Engineer: The target is the ribonuclease P protein component from the Parcubacteria group: MLPFKNRIKKEKDFRKVFNAGKFVSLDFVSIKFSSNNLAETRFGFIVSKKVSKKAVTRNRLKRIFREQTRLNLKNIKPGLDVVVIVKSSQITSVEARRILLELFKRANILNQ

The starting minibinder is: NKEKVEKLLQILKPYVDKVAEDLKKEKNPNEEDIEMMEMFLDDILEDLLEDYKFSEEEAEYIKKEAFKRFRKVLSQ

Here is the predicted structure of the unmutated complex.
């Protein structure tokens, strides 16, 4: 479970990142991110209805990406709001881990 | 469990109302704005539901009721 301090909870903050954040994409997964001036980096997760009409499928994808983010929290720079956008239903947990790490690296949001 | 479902819905109601009211206040939302906020709400609801052991049907019902409330407040 992603800790509360690492979750985007306000619609205003989510809209700011989603509409105006920097953008990086790989293998049907994108991130949008911007500075938040807080001590913690926060995350939101989206799966479009275009990916699947089935809510259960979209929820499973969100859980996969949320868990992989949680497992990497210690390696992530503080002070960012990040929205993870999933555009394919064909992504396994192993693939999600690889894709997220590479996206975080390309976005320069990993420590070291 | 029906009672547990209804209890959670009562807890969610003021939060959902707040999200809808804040969207109305910031600008005149179009359908794209509304869908974006529903994706945000879906993320929040999934995060909350991870702590519960609802069936898929119960979880879907909770979400549908929350989205129904959200759109109701937007239309007011």
């Amino acid at each position: 479970m992603l800790p509360f301090k690492n979750r985007i909870k306000k619609e205003k903050d989510f809209r700011k990142v989603f509409n105006a954040g920097k953008f990086v994409s790989l293998d049907f997964v994108s991130i949008k991110f911007s500075s938040n001036n807080l001590a913690e980096t926060r995350f939101g997760f989206i799966v479009s209805k275009k990916v699947s009409k089935k809510a259960v499928t979209r929820n499973r994808l969100k859980r996969i990406f949320r868990e992989q983010t949680r497992l990497n929290l210690k390696n992530i720079k503080p002070g960012l709001d990040v929205v993870v956008i999933v555009k394919s239903s064909q992504i396994t947990s192993v693939e999600a881990r690889r894709i997220l790490l590479e996206l975080f690296k390309r976005a320069n949001i990993l420590n070291q | 469990n029906k009672e547990k479902v209804e209890k959670l819905l009562q807890i969610l109601k003021p939060y959902v109302d707040k999200v809808a009211e804040d969207l109305k206040k910031e600008k005149n939302p179009n359908e794209e704005d509304i869908e974006m906020m529903e994706m945000f709400l879906d993320d929040i609801l999934e995060d909350l539901l991870e702590d519960y052991k609802f069936s898929e049907e119960e979880a879907e019902y909770i979400k549908k009721e929350a989205f129904k409330r959200f759109r109701k407040v937007l239309s007011q």

Analyst: All structures and outcomes here are computed predictions, not measurements.

Engineer: I'm deciding whether to order the binder's Glu46Lys mutant. Does it bind better or worse than the start?

Analyst: Neither; predicted binding is about the same, so the start remains the incumbent. The start has no reliable docking position. The mutant's Lys46, in helix 2, lies against the target's Lys62 and Arg66, but its positive charge is an awkward match for Arg66 and nearby Arg63.

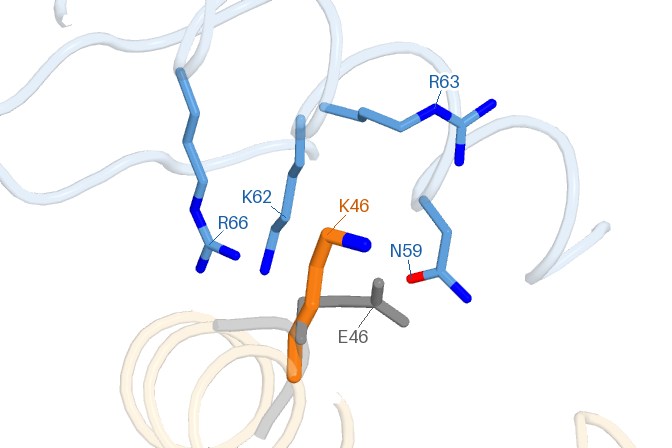
Glu46Lys near target Lys62, Arg63 and Arg66, with the old side chain gray, the new one orange and target residues blue. The close-ups each come from a single predicted structure, whose polar contacts are dashed; a bond that most other predictions lack is treated as absent in the text.

Engineer: What's the likely effect of Met37Arg with Glu56Asp?

Analyst: Likely a gain in binding, making this mutant the incumbent. The binder now settles into a defined position, with Arg37 in helix 2 forming a salt bridge to the target's Glu11, despite lying against the like-charged Arg15. Asp56 in helix 3 makes no lasting contact. I suspect the new bridge helps, but the substitutions aren't separated.

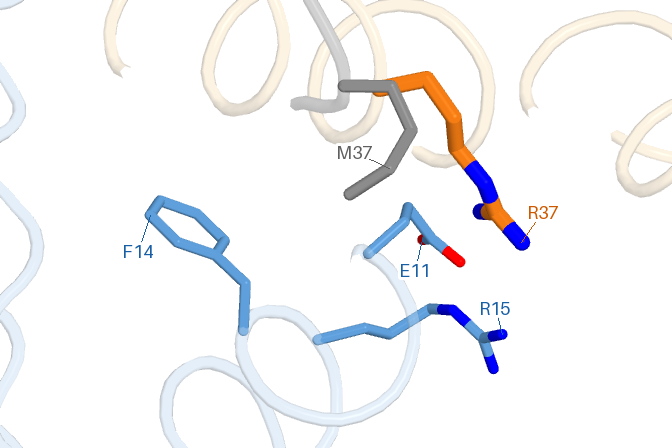
Met37Arg with target Glu11, Phe14 and Arg15.

Engineer: Is Asp43Glu with Lys63Tyr tolerated without loss of affinity?

Analyst: Yes, predicted affinity is about unchanged, and the incumbent stays. Like Asp43, the binder's Glu43 rests on the target's strand at Gly44 and Phe45, hydrogen-bonds to the Phe45 backbone and pairs with Arg66; it also reaches Lys62. Tyr63 in helix 3 keeps the lysine's hydrogen bond to target Asn59 and adds contact with Ala55. The main interactions survive, which may explain the tie.

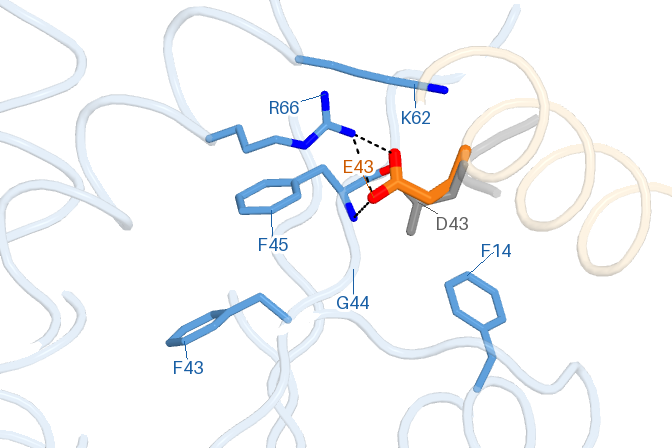
Asp43Glu with target Gly44, Phe45, Lys62 and Arg66.

Engineer: Comment on whether Glu46Thr favours or disfavours binding.

Analyst: It is predicted to favour binding, and becomes the incumbent. Thr46 gives up the glutamate's salt bridge to target Arg63 and its contact with Asn59, but stays against Lys62 and Arg66. The binder's Glu50 now meets target Arg63, and its Glu60 meets target Ala55. Perhaps a smaller side chain lets the helices seat better.

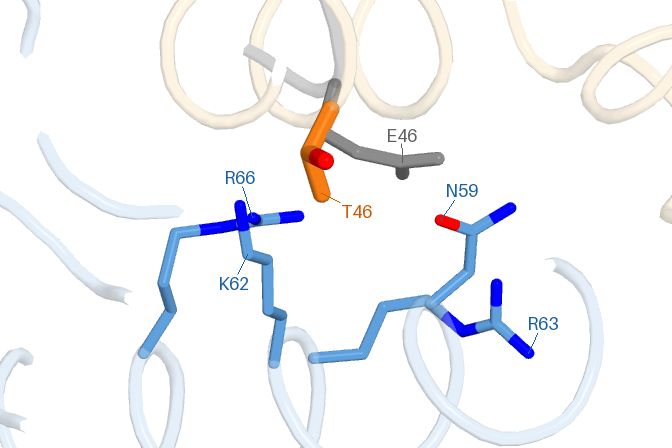
Glu46Thr with target Asn59, Lys62, Arg63 and Arg66.

Engineer: Is Asp43Tyr with Ile44Asn expected to be affinity-enhancing or affinity-reducing?

Analyst: Expected to be strongly reducing, so we keep the incumbent. The bulky Tyr43 loses the hydrogen bond to the target's Phe45 backbone, bonding instead to the backbones of Ile8 and Phe43. Next door, Asn44 only grazes target Lys9, where isoleucine made nonpolar contact. Either change could be responsible.

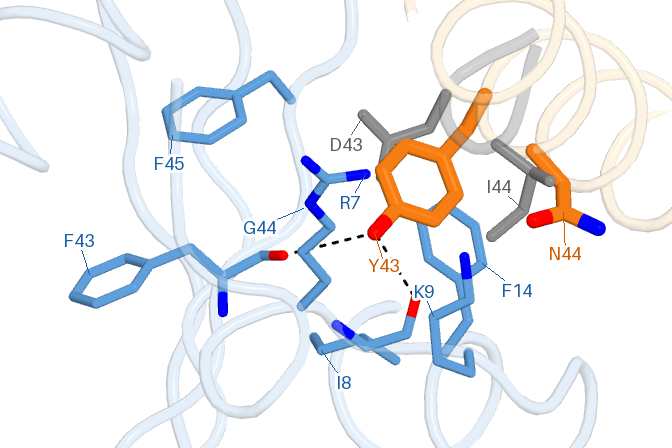
Asp43Tyr and Ile44Asn with target Ile8, Lys9, Phe43 and Phe45.

Engineer: Would a Thr46Asp mutant bind better or worse than the incumbent?

Analyst: Worse; predicted binding drops, and Thr46 stays. Asp46 forms a salt bridge with target Lys62 but loses threonine's contact with Arg66, while the binder's Glu60 leaves target Ala55. Both acids fare worse than threonine here, suggesting that fit matters more than charge pairing, even among basic neighbours.

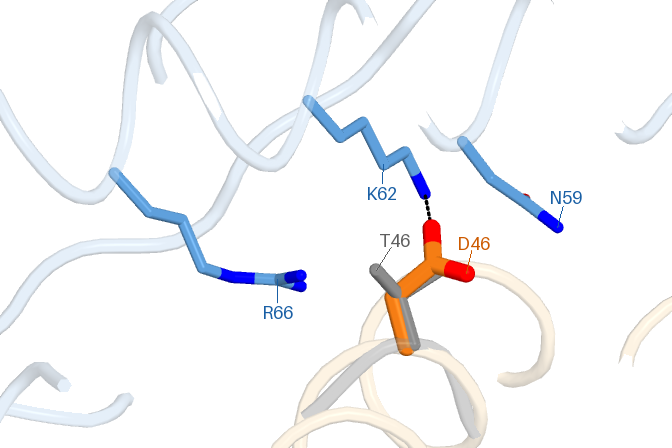
Thr46Asp with target Asn59, Lys62 and Arg66.

Engineer: What's the likely effect of Phe40Gln with Glu50Asp?

Analyst: Likely a large loss in binding, so neither is kept. The mutant no longer docks convincingly. In the incumbent's helix 2, Phe40 nestles among the target's Lys9, Lys10, Glu11 and Phe14, while Glu50 touches Arg63 and pairs with Arg66. Glutamine removes an aromatic surface and aspartate shortens the acid's reach; either could undermine the fit.

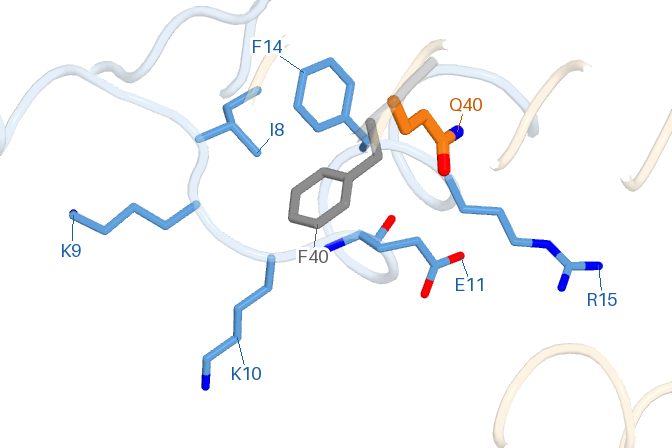
Phe40Gln with target Lys9, Lys10, Glu11 and Phe14.

Engineer: Is Lys63Asp tolerated?

Analyst: Yes, and predicted affinity even improves, giving a new incumbent. The binder's Lys63 hydrogen-bonds to target Asn59 but sits near the positive Lys62. Asp63 instead touches target Ala55 and forms a salt bridge with Arg58, which the binder's Asp42 now also engages. Replacing repulsion with attraction plausibly outweighs a lost bridge between binder Asp56 and target Arg63.

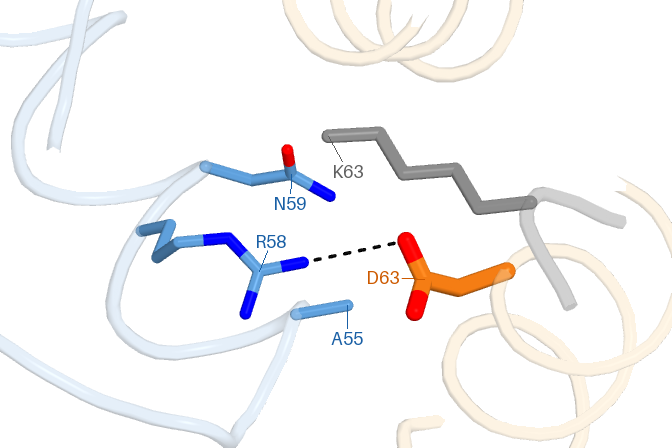
Lys63Asp with target Ala55, Arg58 and Asn59.

Engineer: Does Thr46Ser with Ala59Glu favour or disfavour binding?

Analyst: The prediction is that it favours binding, and both carry forward. In helix 3, Ala59 only brushes the target, whereas Glu59 lies against its Val56, hydrogen-bonds to Asn59 and pairs with Arg63. Ser46 trades threonine's hydrogen bonds to target Asn59 and Lys62 for one to Arg66. The added acid suits this basic helix, though I can't divide the credit.

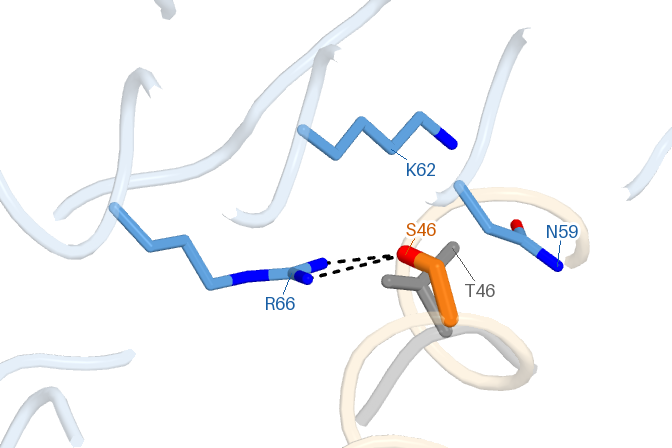
Thr46Ser with target Asn59, Lys62 and Arg66.

Engineer: Should I expect Asp42Glu with Asp47Gly to enhance or reduce affinity?

Analyst: Expect it to enhance affinity; this mutant takes over as incumbent. Both sites are in helix 2. Glu42 keeps the salt bridges to target Arg58 and Lys62, though a backbone hydrogen bond to Lys62 goes. Gly47 surrenders the aspartate's bridges to target Arg7 and Arg66 and hardly reaches either. These contacts don't explain the gain.

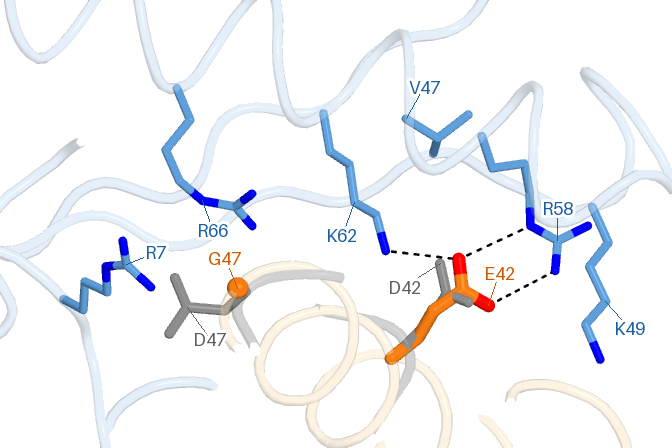
Asp42Glu and Asp47Gly with target Arg7, Arg58, Lys62 and Arg66.

Engineer: I'm considering ordering Arg37Lys. Better or worse than the incumbent?

Analyst: Worse, by prediction, so Arg37 stays. Lysine keeps the salt bridge to target Glu11, but no longer rests against Arg15 while remaining near its charge. The binder's Glu50 also loses its bridge to target Arg7. Arginine's broad, flat end may supply contact that charge alone can't replace.

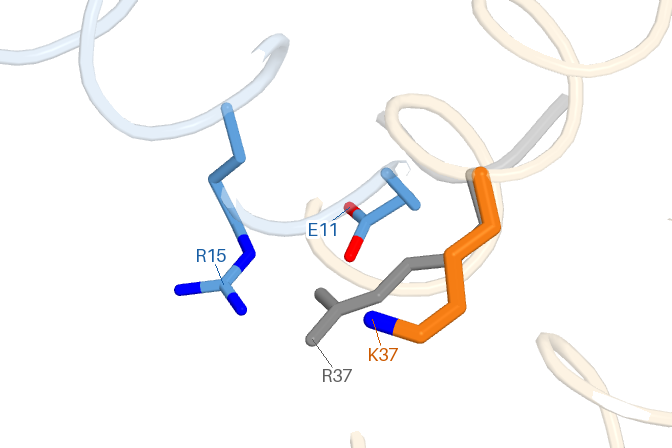
Arg37Lys with target Glu11 and Arg15.

Engineer: What is Glu60Phe likely to do?

Analyst: Likely weaken binding, and it is dropped. Glu60 in helix 3 lies against the target's Lys54, Ala55 and Val56, hydrogen-bonding to the backbones of the last two. That resembles an acid capping the start of a helix. Phenylalanine can't accept those bonds and finds no stable contact, and the binder's Asp63 loses its bridge to target Arg58.

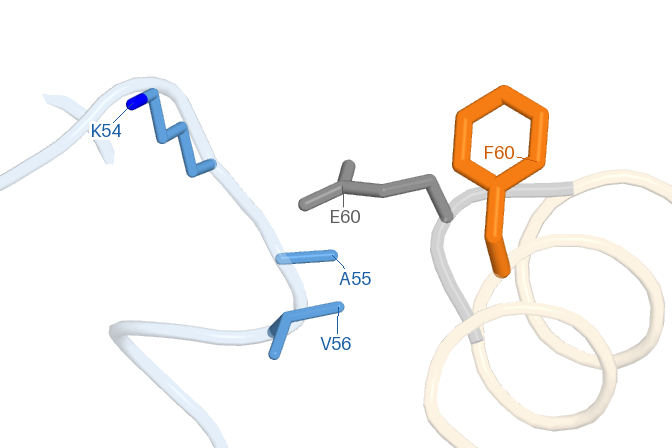
Glu60Phe with target Lys54, Ala55 and Val56.

Engineer: Can the binder take Met39Glu without losing affinity?

Analyst: Yes, with predicted affinity about level, though the incumbent keeps Met39. That helix 2 methionine touches the target's Phe18 and Ile46, while glutamate retains only Ile46. The Phe18 contact from this position therefore seems dispensable.

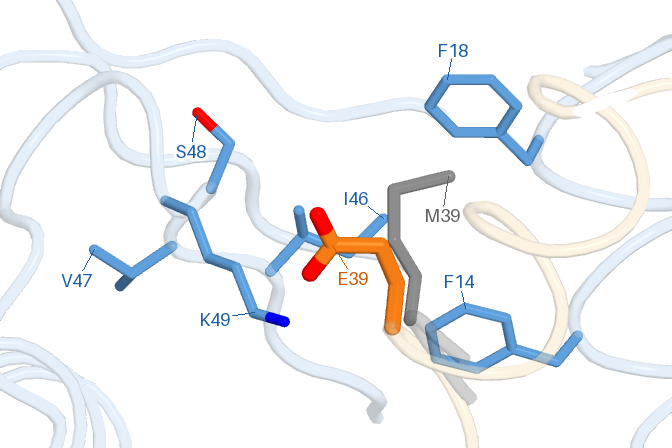
Met39Glu with target Phe18 and Ile46.

Engineer: Comment on whether Glu59Arg helps or hinders binding.

Analyst: It hinders predicted binding, so Glu59 stays. The hydrogen bond to target Asn59 disappears, and the salt bridge to Arg63 becomes a meeting of like charges. The binder's Glu50 and Asp63 also lose bridges, to target Arg7 and Arg58 respectively. This spot appears to prefer an acid to a base.

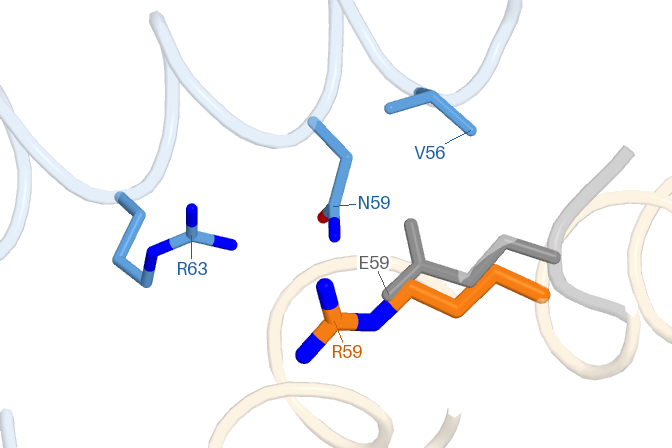
Glu59Arg with target Val56, Asn59 and Arg63.

Engineer: Is Glu26Asp with Leu49Phe expected to raise or lower affinity?

Analyst: Expected to lower it sharply, leaving the incumbent in place. Glu26, in a binder loop, only skims target Arg15, and Asp26 makes no consistent contact. Phe49 in helix 2 meets target Asn59 more fully than leucine does, while the binder's Glu50 loses target Arg7 and its Asp51 shifts from target Met1 to Arg7. The ring may disturb the helix's seating, but these contacts don't account for so large a loss.

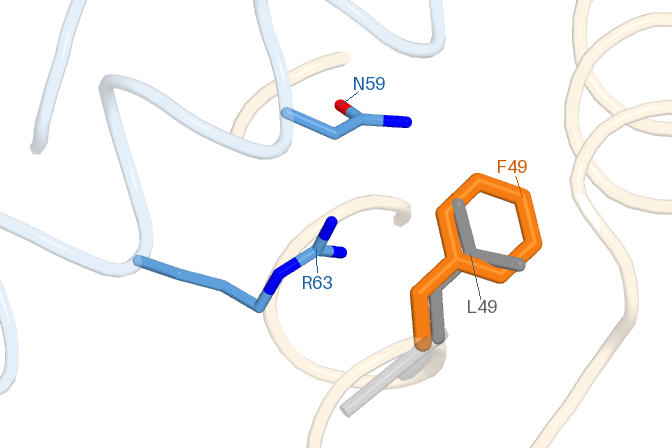
Leu49Phe with target Asn59 and Arg63.

Engineer: If I order Met36Leu, would it bind better or worse?

Analyst: Neither; it is predicted to be about the same, and Met36 stays. At this helix 2 position, both side chains lie against the target's Phe14, Arg15 and Phe18. Either hydrophobic residue seems able to cover that aromatic patch.

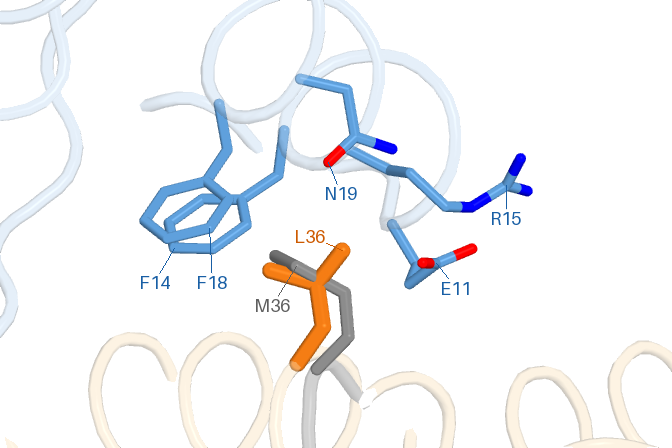
Met36Leu with target Phe14, Arg15 and Phe18.

Engineer: What's the likely effect of Asp56Asn?

Analyst: Likely no real change, so the incumbent stands. Both versions of the binder residue touch target Val56, and neither forms a salt bridge in this pose. That suggests the charge contributes little here.

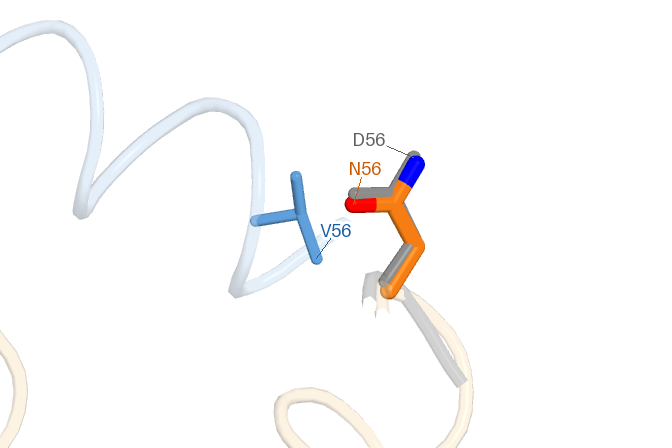
Asp56Asn with target Val56.

Engineer: Is Asp43Arg with Leu49Gln tolerated?

Analyst: No, predicted affinity falls steeply, and both are discarded. Arg43 loses the hydrogen bond to the target's Phe45 backbone and the salt bridge to Arg66, turning to the Ile8 backbone instead. Gln49 gains a hydrogen bond to target Asn59. The parallel with the Tyr43 mutant points to the lost acid, but both large losses involve a second substitution.

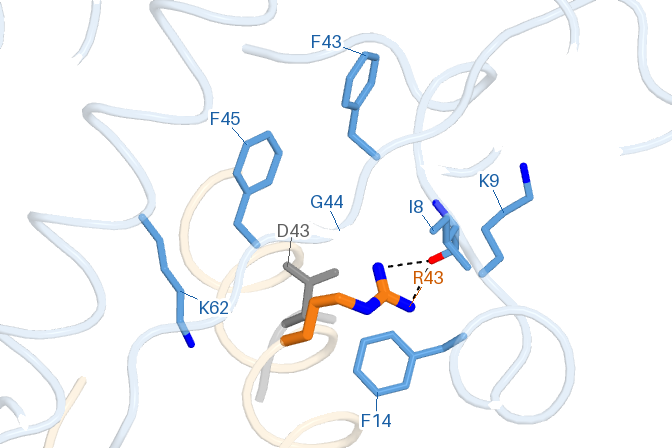
Asp43Arg with target Ile8, Phe14, Gly44 and Phe45.

Engineer: Does Met39Asn with Phe40Ile favour or disfavour binding?

Analyst: It disfavours binding in the prediction, so the incumbent holds. Asn39 keeps target Ile46 and loses Phe18, as the tolerated Glu39 does. Ile40 still touches target Glu11 and Phe14 but no longer reaches Lys9 or Lys10, and the binder's Met36 slips off target Phe14. I lean towards the missing ring as the cause, though no mutant isolates it.

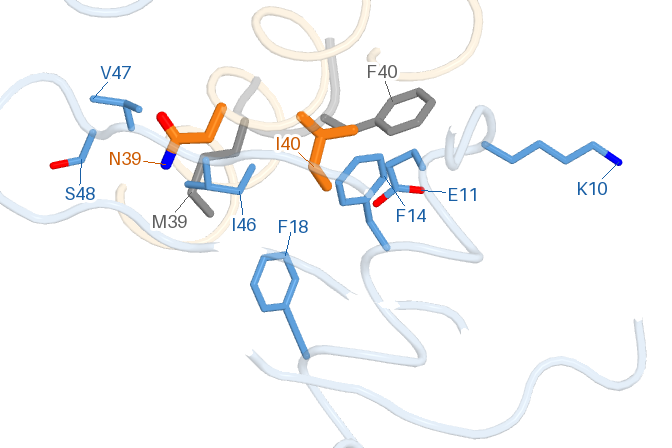
Phe40Ile and Met39Asn with target Lys10, Glu11, Phe14, Phe18 and Ile46.

Engineer: Which design comes out best overall?

Analyst: The incumbent carrying Met37Arg, Asp42Glu, Glu46Ser, Asp47Gly, Glu56Asp, Ala59Glu and Lys63Asp relative to the start. It has a confidently modelled interface and far better predicted binding than the starting design: NKEKVEKLLQILKPYVDKVAEDLKKEKNPNEEDIEMREMFLEDILSGLLEDYKFSDEEEEYIDKEAFKRFRKVLSQ

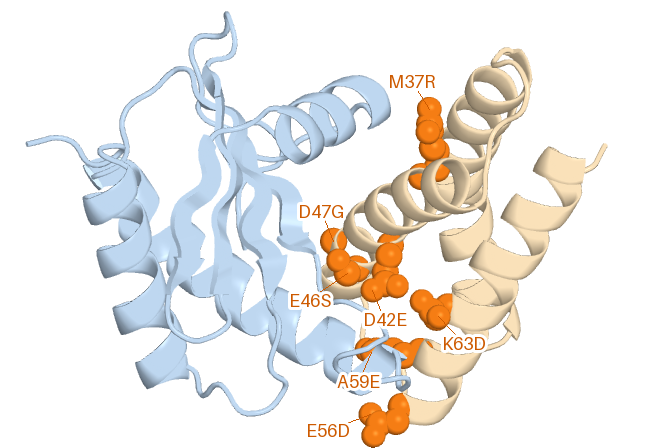
The whole final complex, with the target pale blue, the binder pale orange and side chains that differ from the start as orange spheres.

Engineer: What does this target want from a binder?

Analyst: The predictions favour hydrophobic cover over the target's Phe14 and Phe18, with well-placed acids facing its basic residues. On binder helix 2, that means methionine or leucine at 36, arginine at 37 to pair with target Glu11, and probably an aromatic ring at 40. An acid at 43 reaches the target's Phe45 backbone and Arg66, while glutamates at 42 and 50 meet its Arg58, Lys62, Arg7 and Arg66. Binder position 46 does best small, polar and neutral.

On helix 3, they favour Glu59 and Asp63 opposite the target's Arg63 and Arg58 respectively, and Glu60 bonding to its backbone at Ala55 and Val56. Binder positions 39 and 56 allow some freedom.

They argue against positive charge at binder positions 59 and 63, an acid at 46, lysine at 37 and phenylalanine at 60. On the less certain evidence of paired substitutions, they also discourage tyrosine or arginine at 43, removing Phe40 and replacing Leu49.